Engineer: The target is the HTH asnC-type domain-containing protein from Dialister. Target sequence: MIPKELDDTDRKIIKELKKNSRISMTELGKKVFMTGQAAKNRLERLQDLGVVERYTVNVNCPVFGYTVHGLFTLRLEEDRVADFYRFVHTTEFHILHCYETETGTVFIDAHFQSEEKRDAFLQVLSAYGSCRLHRVVKEIHGIHPVDE
Starting antibody Fv, heavy chain (H:) and light chain (L:), each numbered sequentially: VH: EVQLQESGPSLVKPSQTLSLTCSVTGDSVSSGSWSWIRKFPGNKLEYMGYISKSGKTYYHPSLKSRISITRDTSKNQHYLQLSSVTTEDTATYYCANGLPYYWGEGTLVTVSA VL: DIVLTQSPATLSVTPGDSVSLSCRASQSVPLLLHWYQQKSHESPRLLIKYATTLESGIPSRFSGSGSGTDFTLSINSVETEDFGMYFCQQGFKSPYTFGGGTKLEIK

Predicted structure:
Amino acid sequence: MIPKELDDTDRKIIKELKKNSRISMTELGKKVFMTGQAAKNRLERLQDLGVVERYTVNVNCPVFGYTVHGLFTLRLEEDRVADFYRFVHTTEFHILHCYETETGTVFIDAHFQSEEKRDAFLQVLSAYGSCRLHRVVKEIHGIHPVDE
Amino acid sequence: EVQLQESGPSLVKPSQTLSLTCSVTGDSVSSGSWSWIRKFPGNKLEYMGYISKSGKTYYHPSLKSRISITRDTSKNQHYLQLSSVTTEDTATYYCANGLPYYWGEGTLVTVSA
Amino acid sequence: DIVLTQSPATLSVTPGDSVSLSCRASQSVPLLLHWYQQKSHESPRLLIKYATTLESGIPSRFSGSGSGTDFTLSINSVETEDFGMYFCQQGFKSPYTFGGGTKLEIK
Repeated sequence: MIPKELDDTDRKIIKELKKNSRISMTELGKKVFMTGQAAKNRLERLQDLGVVERYTVNVNCPVFGYTVHGLFTLRLEEDRVADFYRFVHTTEFHILHCYETETGTVFIDAHFQSEEKRDAFLQVLSAYGSCRLHRVVKEIHGIHPVDE
Repeated sequence: EVQLQESGPSLVKPSQTLSLTCSVTGDSVSSGSWSWIRKFPGNKLEYMGYISKSGKTYYHPSLKSRISITRDTSKNQHYLQLSSVTTEDTATYYCANGLPYYWGEGTLVTVSA
Repeated sequence: DIVLTQSPATLSVTPGDSVSLSCRASQSVPLLLHWYQQKSHESPRLLIKYATTLESGIPSRFSGSGSGTDFTLSINSVETEDFGMYFCQQGFKSPYTFGGGTKLEIK
């Protein structure tokens, strides 16, 4: 299935859902100048096309003890790439993001339950290449719970 | 909690393909990585391979030409196929999650003429 | 391939004794060394991951130490439920090999 080009109404529907994914179809219809049924039909098409994939929630990770945040840069050695991928694929470390860039530098964003666990992770990463920990002191922007 | 259960034949003839199923409960097959390990007579363990969350596979170099690990997310199962078996493939086969963190109960497969 | 040599092959002890099980790697595997227990007629159970980290639900009498090539699993005050086989495994470099095991048995 090839996605069709989005029109201005589709973009506005997506924008309203980003503000409030629990919006009623009647209210969504008002905001995009159509009936609730027409808005519902539009949304169902966007889901069928894969433009709207799923609804999720953000959770407060500190409630589960994940209060330590670490950002890592890793210059991955060529002969370690496959083993590093296996480590990432099989680990229970709470890795939020792991990106490999065009220069071969890997950026890793992870949360930990303690500084000891963060430091253990750094030691494990050092098995794969040159690694540096960038301690997070402040999150300036990100996806936050609405009730902050 | 994650539970893993192996199923399949207990007796396979040489040159046939060994096919085993791992049924997963308590987690989605698509949200984890899944591996197969076998234990030979004499307590020697061998890590056979895994399939990742994204469907990428790894296979032990000695098995690479004969092994296939696949999954079916709709049935919440993952599978091992090992072709051209010999009596040296007689072992207890375990499916497992991750590191591995959780192991199935294991199933003895005997390869015998 | 990285060979893991476990010693002793068999260790006979009385409940209450403290013991150490050795795993030696043929080349460095930094902290990528894991310990498993397998009791008779049971599947293996993860005890220690990344050389020193105790898996959730494992009694605190188990501990791991070492890095690089020399690793130790320690059991402080062995209990009757601890008898069985112990395996180390390296996750550092393919193929991801296991040690030959140490059997912990009642004296």
The structures and binding effects discussed here are all computed predictions; none has been measured. What happens with H:S33V in CDR-H1 together with H:S52D in CDR-H2?

Analyst: The pair is computed to be favorable, so both changes are carried forward. H:S33 hydrogen-bonds through its side chain to the backbone of the target's H89, on a helix. H:V33 gives that up and rests against the target's T90 instead. H:S52 sits against H89, while H:D52 has only marginal contact there. Nearby, H:Y50 loses its contacts with H89, and H:K53 picks one up. Valine's oily surface against T90 may repay the lost hydrogen bond, but the two changes are not separated.

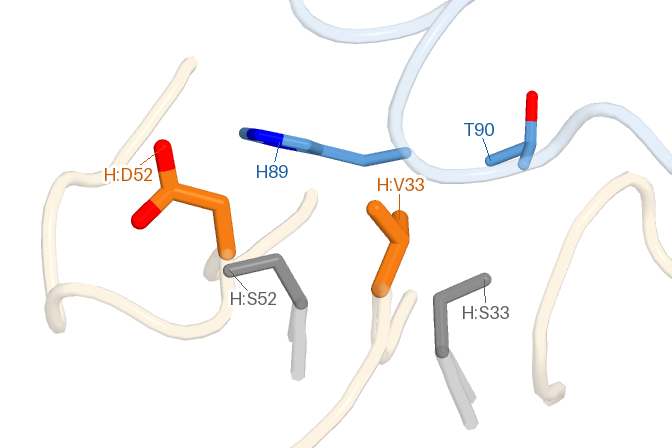
H:S33V and H:S52D near target residues H89 and T90, with old side chains in gray, new ones in orange and the target in blue. These views use one predicted model apiece and draw its polar contacts as dashes; a bond that most other predictions lack is treated as absent in the text.

Engineer: On that lead, what about H:Y101T in CDR-H3 with L:L32I in CDR-L1?

Analyst: The predicted effect is neutral, and the current lead stays. H:Y101 lies against the target's loop residue E92 and hydrogen-bonds to the backbone of T90 and E92; H:T101 reaches none of this. L:I32 keeps L:L32's contacts with the target's V124 and Y128 but drops F87. One oily side chain replacing another of equal size probably explains why position 32 changes so little. The level result suggests that H:Y101's contacts add little to the prediction, unless L:I32 offsets their loss.

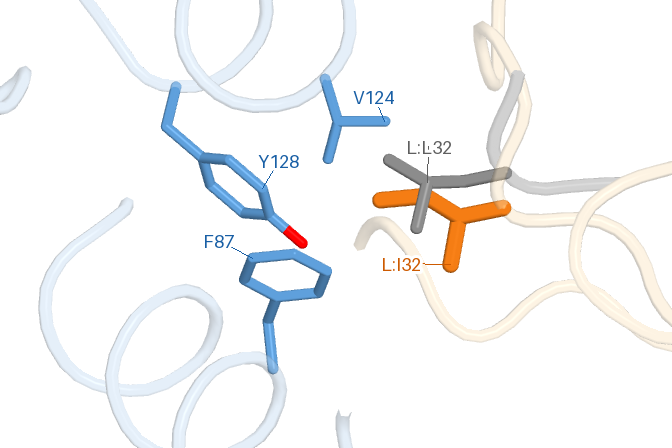
L:L32I beside target residues F87, V124 and Y128.

Engineer: Next, H:G98A in CDR-H3 and L:S94D in CDR-L3?

Analyst: This candidate comes out behind in the prediction, and neither change is kept. H:98 touches the target only lightly with either residue. L:S94 uses its backbone to hydrogen-bond to the target's D83, on a helix. L:D94 loses that bond and leans on the target's R86 instead. Putting an acid near acidic D83 is a likely source of repulsion, though H:G98A could share the blame.

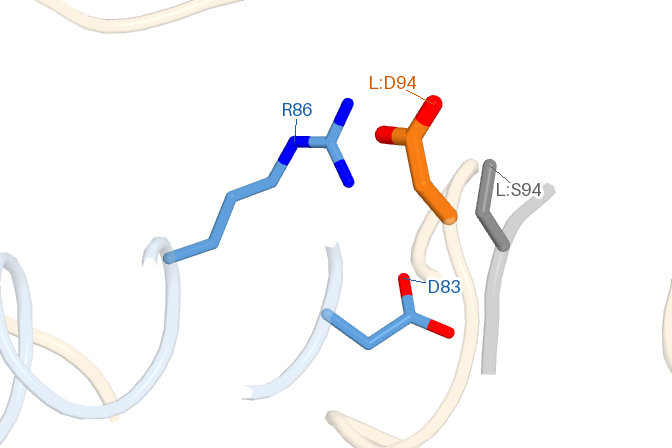
L:S94D beside target residues D83 and R86.

Engineer: Then H:Y58T in CDR-H2 with L:P30I in CDR-L1?

Analyst: It ranks level with the current lead, which therefore stands. H:Y58 rests on the target's A82, and H:T58 is too short to keep a lasting contact. L:P30 sits on the target's A127; L:I30 holds that contact and adds Q123. The larger oily side chain at L:30 may make up for what is lost at H:58, but small effects on both sides would look the same.

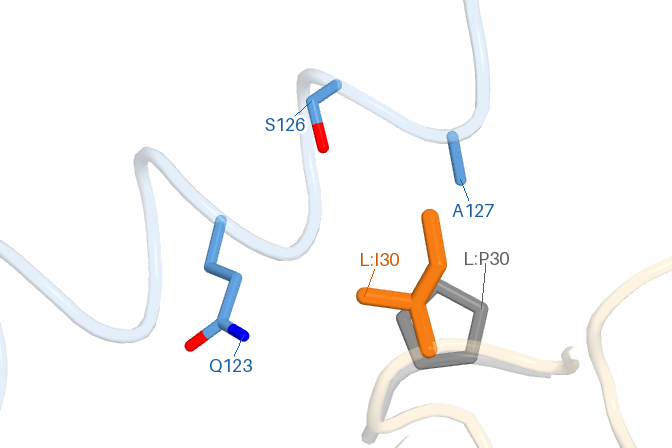
L:P30I beside target residues Q123, S126 and A127.

Engineer: What if L:30 becomes lysine instead, L:P30K, alongside L:L31I?

Analyst: That candidate ranks higher, and both changes join the lead. L:K30 still lies against the target's A127, as L:P30 does. L:I31 keeps L:L31's contacts with Q123 and V124 on the target's helix and lets go of A120. Next door, L:Y50 trades T91 for V124. Isoleucine stays oily, which fits V124, but the contact list shows no clear source for the gain, nor which change deserves it.

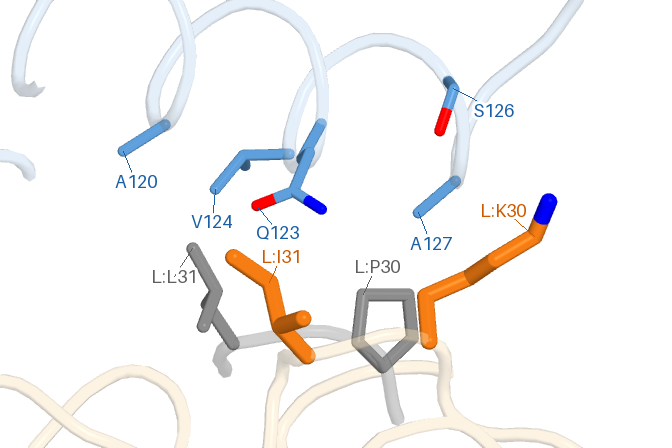
L:P30K and L:L31I beside target residues A120, Q123, V124, S126 and A127.

Engineer: With those in place, L:L32I returns, now paired with L:Y96R in CDR-L3. How does it do?

Analyst: The predicted effect is strongly negative, so the current lead is unchanged. L:Y96 hydrogen-bonds to the target's D83 and lies against its R86. The model cannot place either new side chain reliably, so there are no new contacts to read. L:L32I is level in its earlier pairing, which points suspicion at L:Y96R, without proof. Arginine brings a positive charge close to the target's own R86, a plausible cause of repulsion.

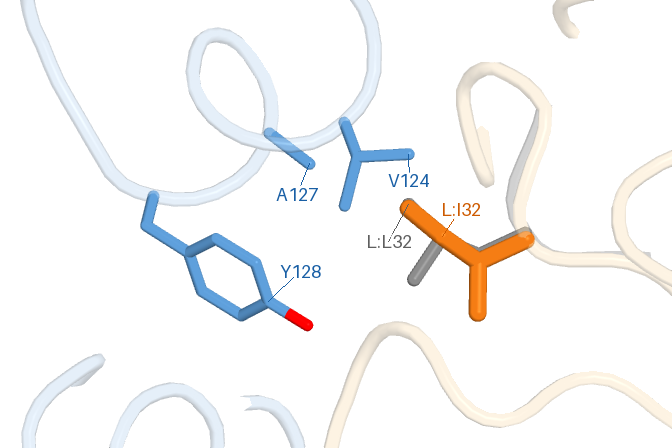
L:L32I, laid onto the earlier design's pose, near target residues V124, A127 and Y128.

Engineer: And H:D52N in CDR-H2 with L:I31M in CDR-L1?

Analyst: It is inferior by the score, and the current lead holds. H:D52 only grazes the target's H89, and H:N52 has no lasting contact. L:I31 covers the target's Q123 and V124, whereas L:M31 keeps just a light touch on Q123. Contacts from H:K53 to H89 and H:Y58 to A82 vanish too. Methionine's floppier chain may fit this helix less well than compact isoleucine, but the loss of H:D52 could also matter.

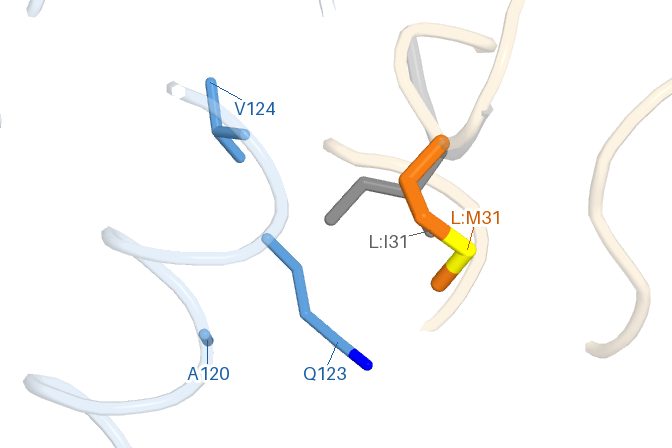
L:I31M beside target residues A120, Q123 and V124.

Engineer: How about H:Y58F in CDR-H2 and L:F92L in CDR-L3?

Analyst: There is no real difference by the score, so the lead remains as it is. H:F58 keeps H:Y58's contact with the target's A82. L:L92 keeps the backbone hydrogen bond to the target's R80 and the contact with A127; its side chain swaps R80 for Y128. Leucine is oily like phenylalanine, which probably lets it serve on this mixed surface. L:Y50 does lose its contacts with F87 and V124, while L:L32 gains both.

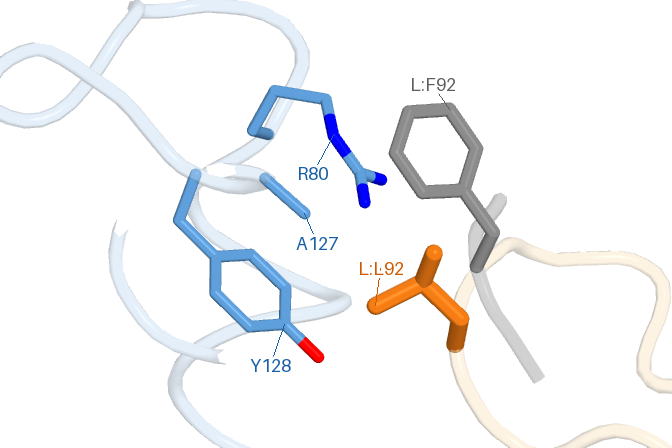
L:F92L beside target residues R80, A127 and Y128.

Engineer: Now L:Y50F in CDR-L2 with L:Y96H in CDR-L3?

Analyst: This one is computed to be very unfavorable, and it is set aside. L:F50 keeps L:Y50's contacts with the target's F87 and V124. L:H96 still lies against the target's R86 but no longer hydrogen-bonds to D83. In CDR-H3, H:Y101 turns from E92 to R86. Losing the polar link to D83 is a reasonable suspect, yet the drop is large for so modest a change in contacts, and L:Y50F is not cleared.

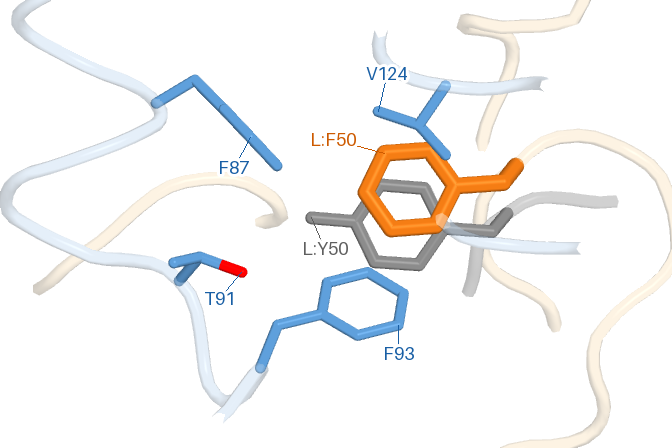
L:Y50F beside target residues F87, T91, F93 and V124.

Engineer: Suppose L:96 takes an uncharged, flexible side chain, L:Y96M, along with L:S94A?

Analyst: The candidate comes out even in the prediction, and the current lead stays. L:A94 keeps the backbone hydrogen bond to the target's D83, as expected when only a side chain shrinks. L:M96 loses L:Y96's own hydrogen bond to D83 but still covers the target's R86. So losing that bond need not be ruinous, at least beside L:S94A. On the heavy chain, H:Y47, H:K53 and H:Y58 each lose a contact.

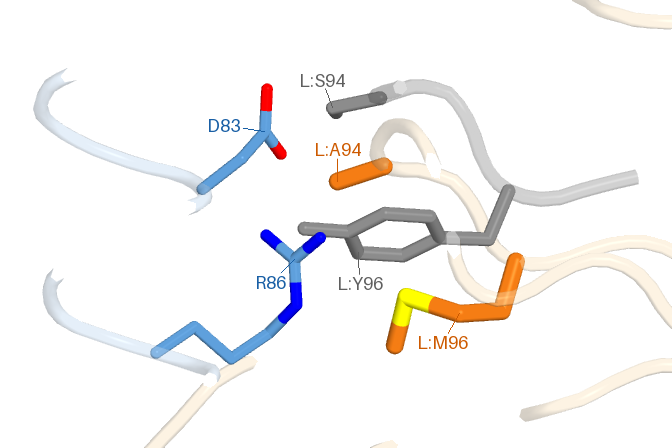
L:S94A and L:Y96M beside target residues D83 and R86.

Engineer: What about H:K53F in CDR-H2 and a return to leucine, L:I31L, in CDR-L1?

Analyst: It ranks lower, and neither change is adopted. H:F53 still lies on the target's H89, and L:L31 still covers the target's Q123 and V124. H:Y101 even gains contacts with T90 and E92, and L:Y50 a hydrogen bond to T91. The contacts therefore do not explain the decline. An oily phenylalanine replacing a charged lysine may carry a cost that they do not show.

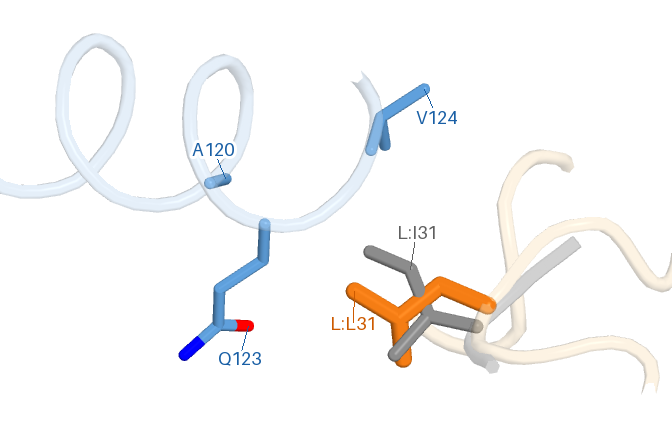
L:I31L beside target residues A120, Q123 and V124.

Engineer: Next, H:Y50R in CDR-H2 with L:G91A in CDR-L3?

Analyst: The predicted effect is negative by a wide margin, so the lead is untouched. H:Y50 lies across the target's R86, while L:G91 barely reaches Y128. Neither replacement can be placed with confidence, so what they touch is unknown. Arginine facing the target's R86 sets two positive charges close together, a likely problem, although the pairing leaves L:G91A under some suspicion.

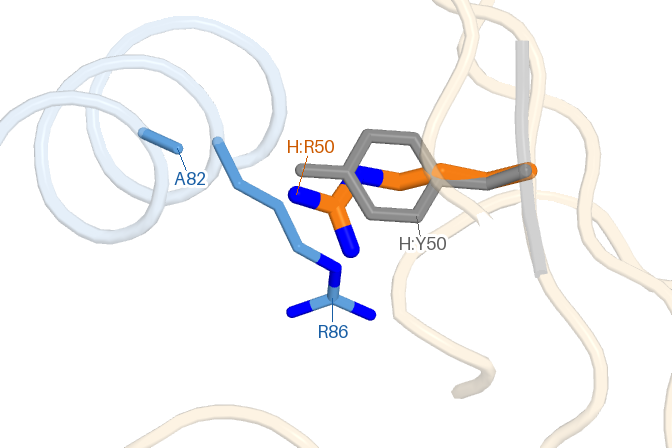
H:Y50R, laid onto the earlier design's pose, near target residues A82 and R86.

Engineer: Then H:K56V in CDR-H2, with L:S94A tried again in CDR-L3?

Analyst: This candidate comes out far ahead in the prediction, and both changes are carried forward. H:56 has no lasting contact with the target before or after. L:A94 keeps the backbone hydrogen bond to the target's D83, so the serine side chain seems dispensable. Elsewhere, H:Y50 gains T90, H:Y58 moves from A82 to R86, and L:L32 gains V124, while H:Y47 and H:K53 each lose a contact. None of this accounts for so large a gain, and the pair does not show which change drives it.

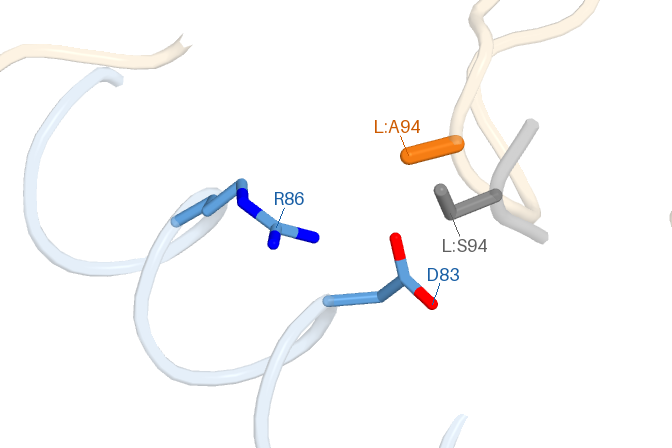
L:S94A beside target residues D83 and R86.

Engineer: On this new lead, H:L99A and H:Y101E, both in CDR-H3?

Analyst: The score barely separates it from the current lead, which is retained. H:L99 has no lasting contact, and H:A99 only brushes the target's E92. H:Y101 lies against E92, but H:E101 does not, as might be expected when two acids meet. L:K49 gains contact with E92 and L:Y96 a hydrogen bond to R86, which may balance the loss.

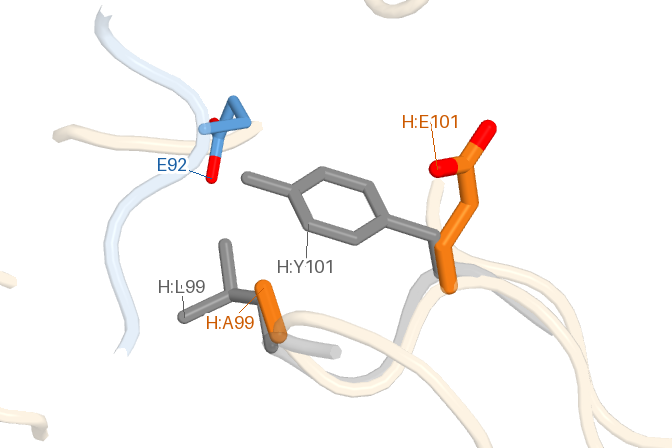
H:L99A and H:Y101E beside target residue E92.

Engineer: And in CDR-L3, L:F92Y with L:Y96D?

Analyst: It falls behind by the score, and the current lead stays. L:Y92 keeps all of L:F92's contacts with the target's R80 and A127. L:D96 forms a salt bridge with the target's R86 but loses the hydrogen bond to D83. An acid so near acidic D83 may cancel what the salt bridge offers. H:Y50, H:Y58 and H:Y101 also lose contacts, and L:F92Y may play a part.

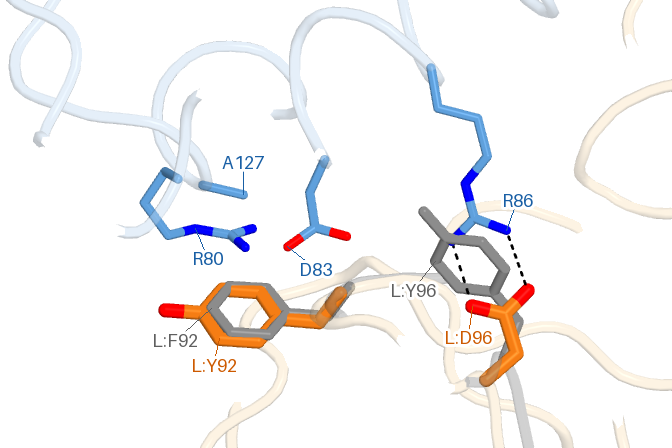
L:F92Y and L:Y96D beside target residues R80, D83, R86 and A127.

Engineer: Histidine again at L:96, this time L:Y96H with L:G91N?

Analyst: The pair is computed to be unfavorable, so the lead does not change. L:N91 has the same faint contact with the target's Y128 as L:G91. L:H96 loses both the hydrogen bond to the target's D83 and the contact with R86. The smaller ring probably cannot fill tyrosine's role between them, though L:G91N remains a possible contributor.

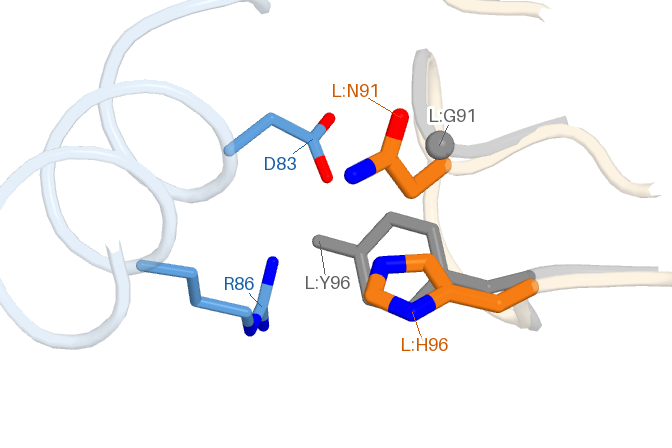
L:G91N and L:Y96H beside target residues D83 and R86.

Engineer: Last pair: H:P100L in CDR-H3 and L:V29I in CDR-L1?

Analyst: The prediction shows no meaningful change, and the current lead stands. Neither position has a lasting contact with the target before or after, which fits the flat result. H:L99 does gain contacts with the target's T91 and E92, but they bring no visible benefit.

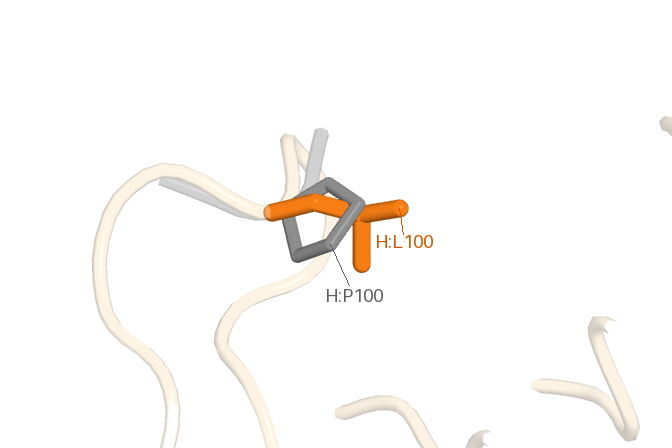
H:P100L, with no target residue close enough to be drawn.

Engineer: So which design finishes on top, and what does this target want from a binder?

Analyst: The best design is the lead set by H:K56V and L:S94A. It also carries H:S33V, H:S52D, L:P30K and L:L31I, and is predicted to be far superior to the start.
Final design: VH: EVQLQESGPSLVKPSQTLSLTCSVTGDSVSSGVWSWIRKFPGNKLEYMGYIDKSGVTYYHPSLKSRISITRDTSKNQHYLQLSSVTTEDTATYYCANGLPYYWGEGTLVTVSA VL: DIVLTQSPATLSVTPGDSVSLSCRASQSVKILLHWYQQKSHESPRLLIKYATTLESGIPSRFSGSGSGTDFTLSINSVETEDFGMYFCQQGFKAPYTFGGGTKLEIK

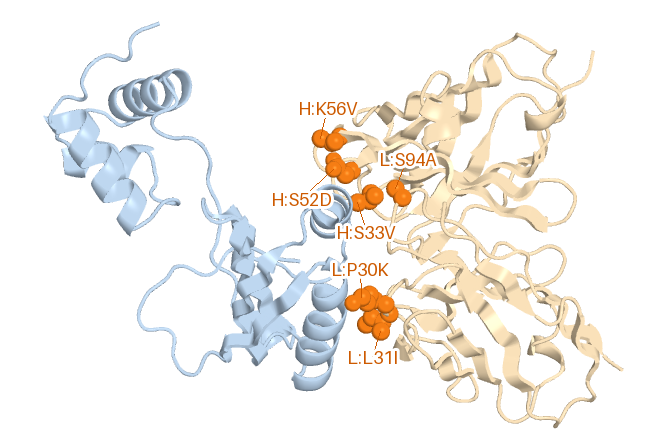
The whole final complex, target in pale blue and binder in pale orange, with side chains that differ from the start as orange spheres.

The predictions favor tyrosine at L:96, where it hydrogen-bonds to the target's D83 and covers R86. Arginine, histidine and aspartate there all rank lower, and only methionine holds level, though every one comes with a second change. Close by, L:94 suits a small residue whose backbone bonds to D83; an acid is best avoided. At H:50, tyrosine lies over R86 and T90, and a positive charge looks risky.

Across the target's Q123, V124 and A127, the light chain wants mostly oily side chains. Isoleucine is the favored choice at L:31, since the methionine and leucine candidates both fall behind, again in company. L:32 accepts leucine or, in one pairing, isoleucine. L:30 tolerates isoleucine, and the lead carries lysine. L:92 works as phenylalanine or leucine against R80 and A127. L:Y50 touches F93 and V124, but its one replacement is too entangled with L:Y96H to judge.

H:V33 meets T90 in the lead. H:58 and H:101 look forgiving: their replacements, including those that lose contact, stay level. H:K56V is worth keeping even without a contact to explain it. Above all, the predictions favor matching charge to the surface: keep added positive charge away from R86 and added negative charge away from D83.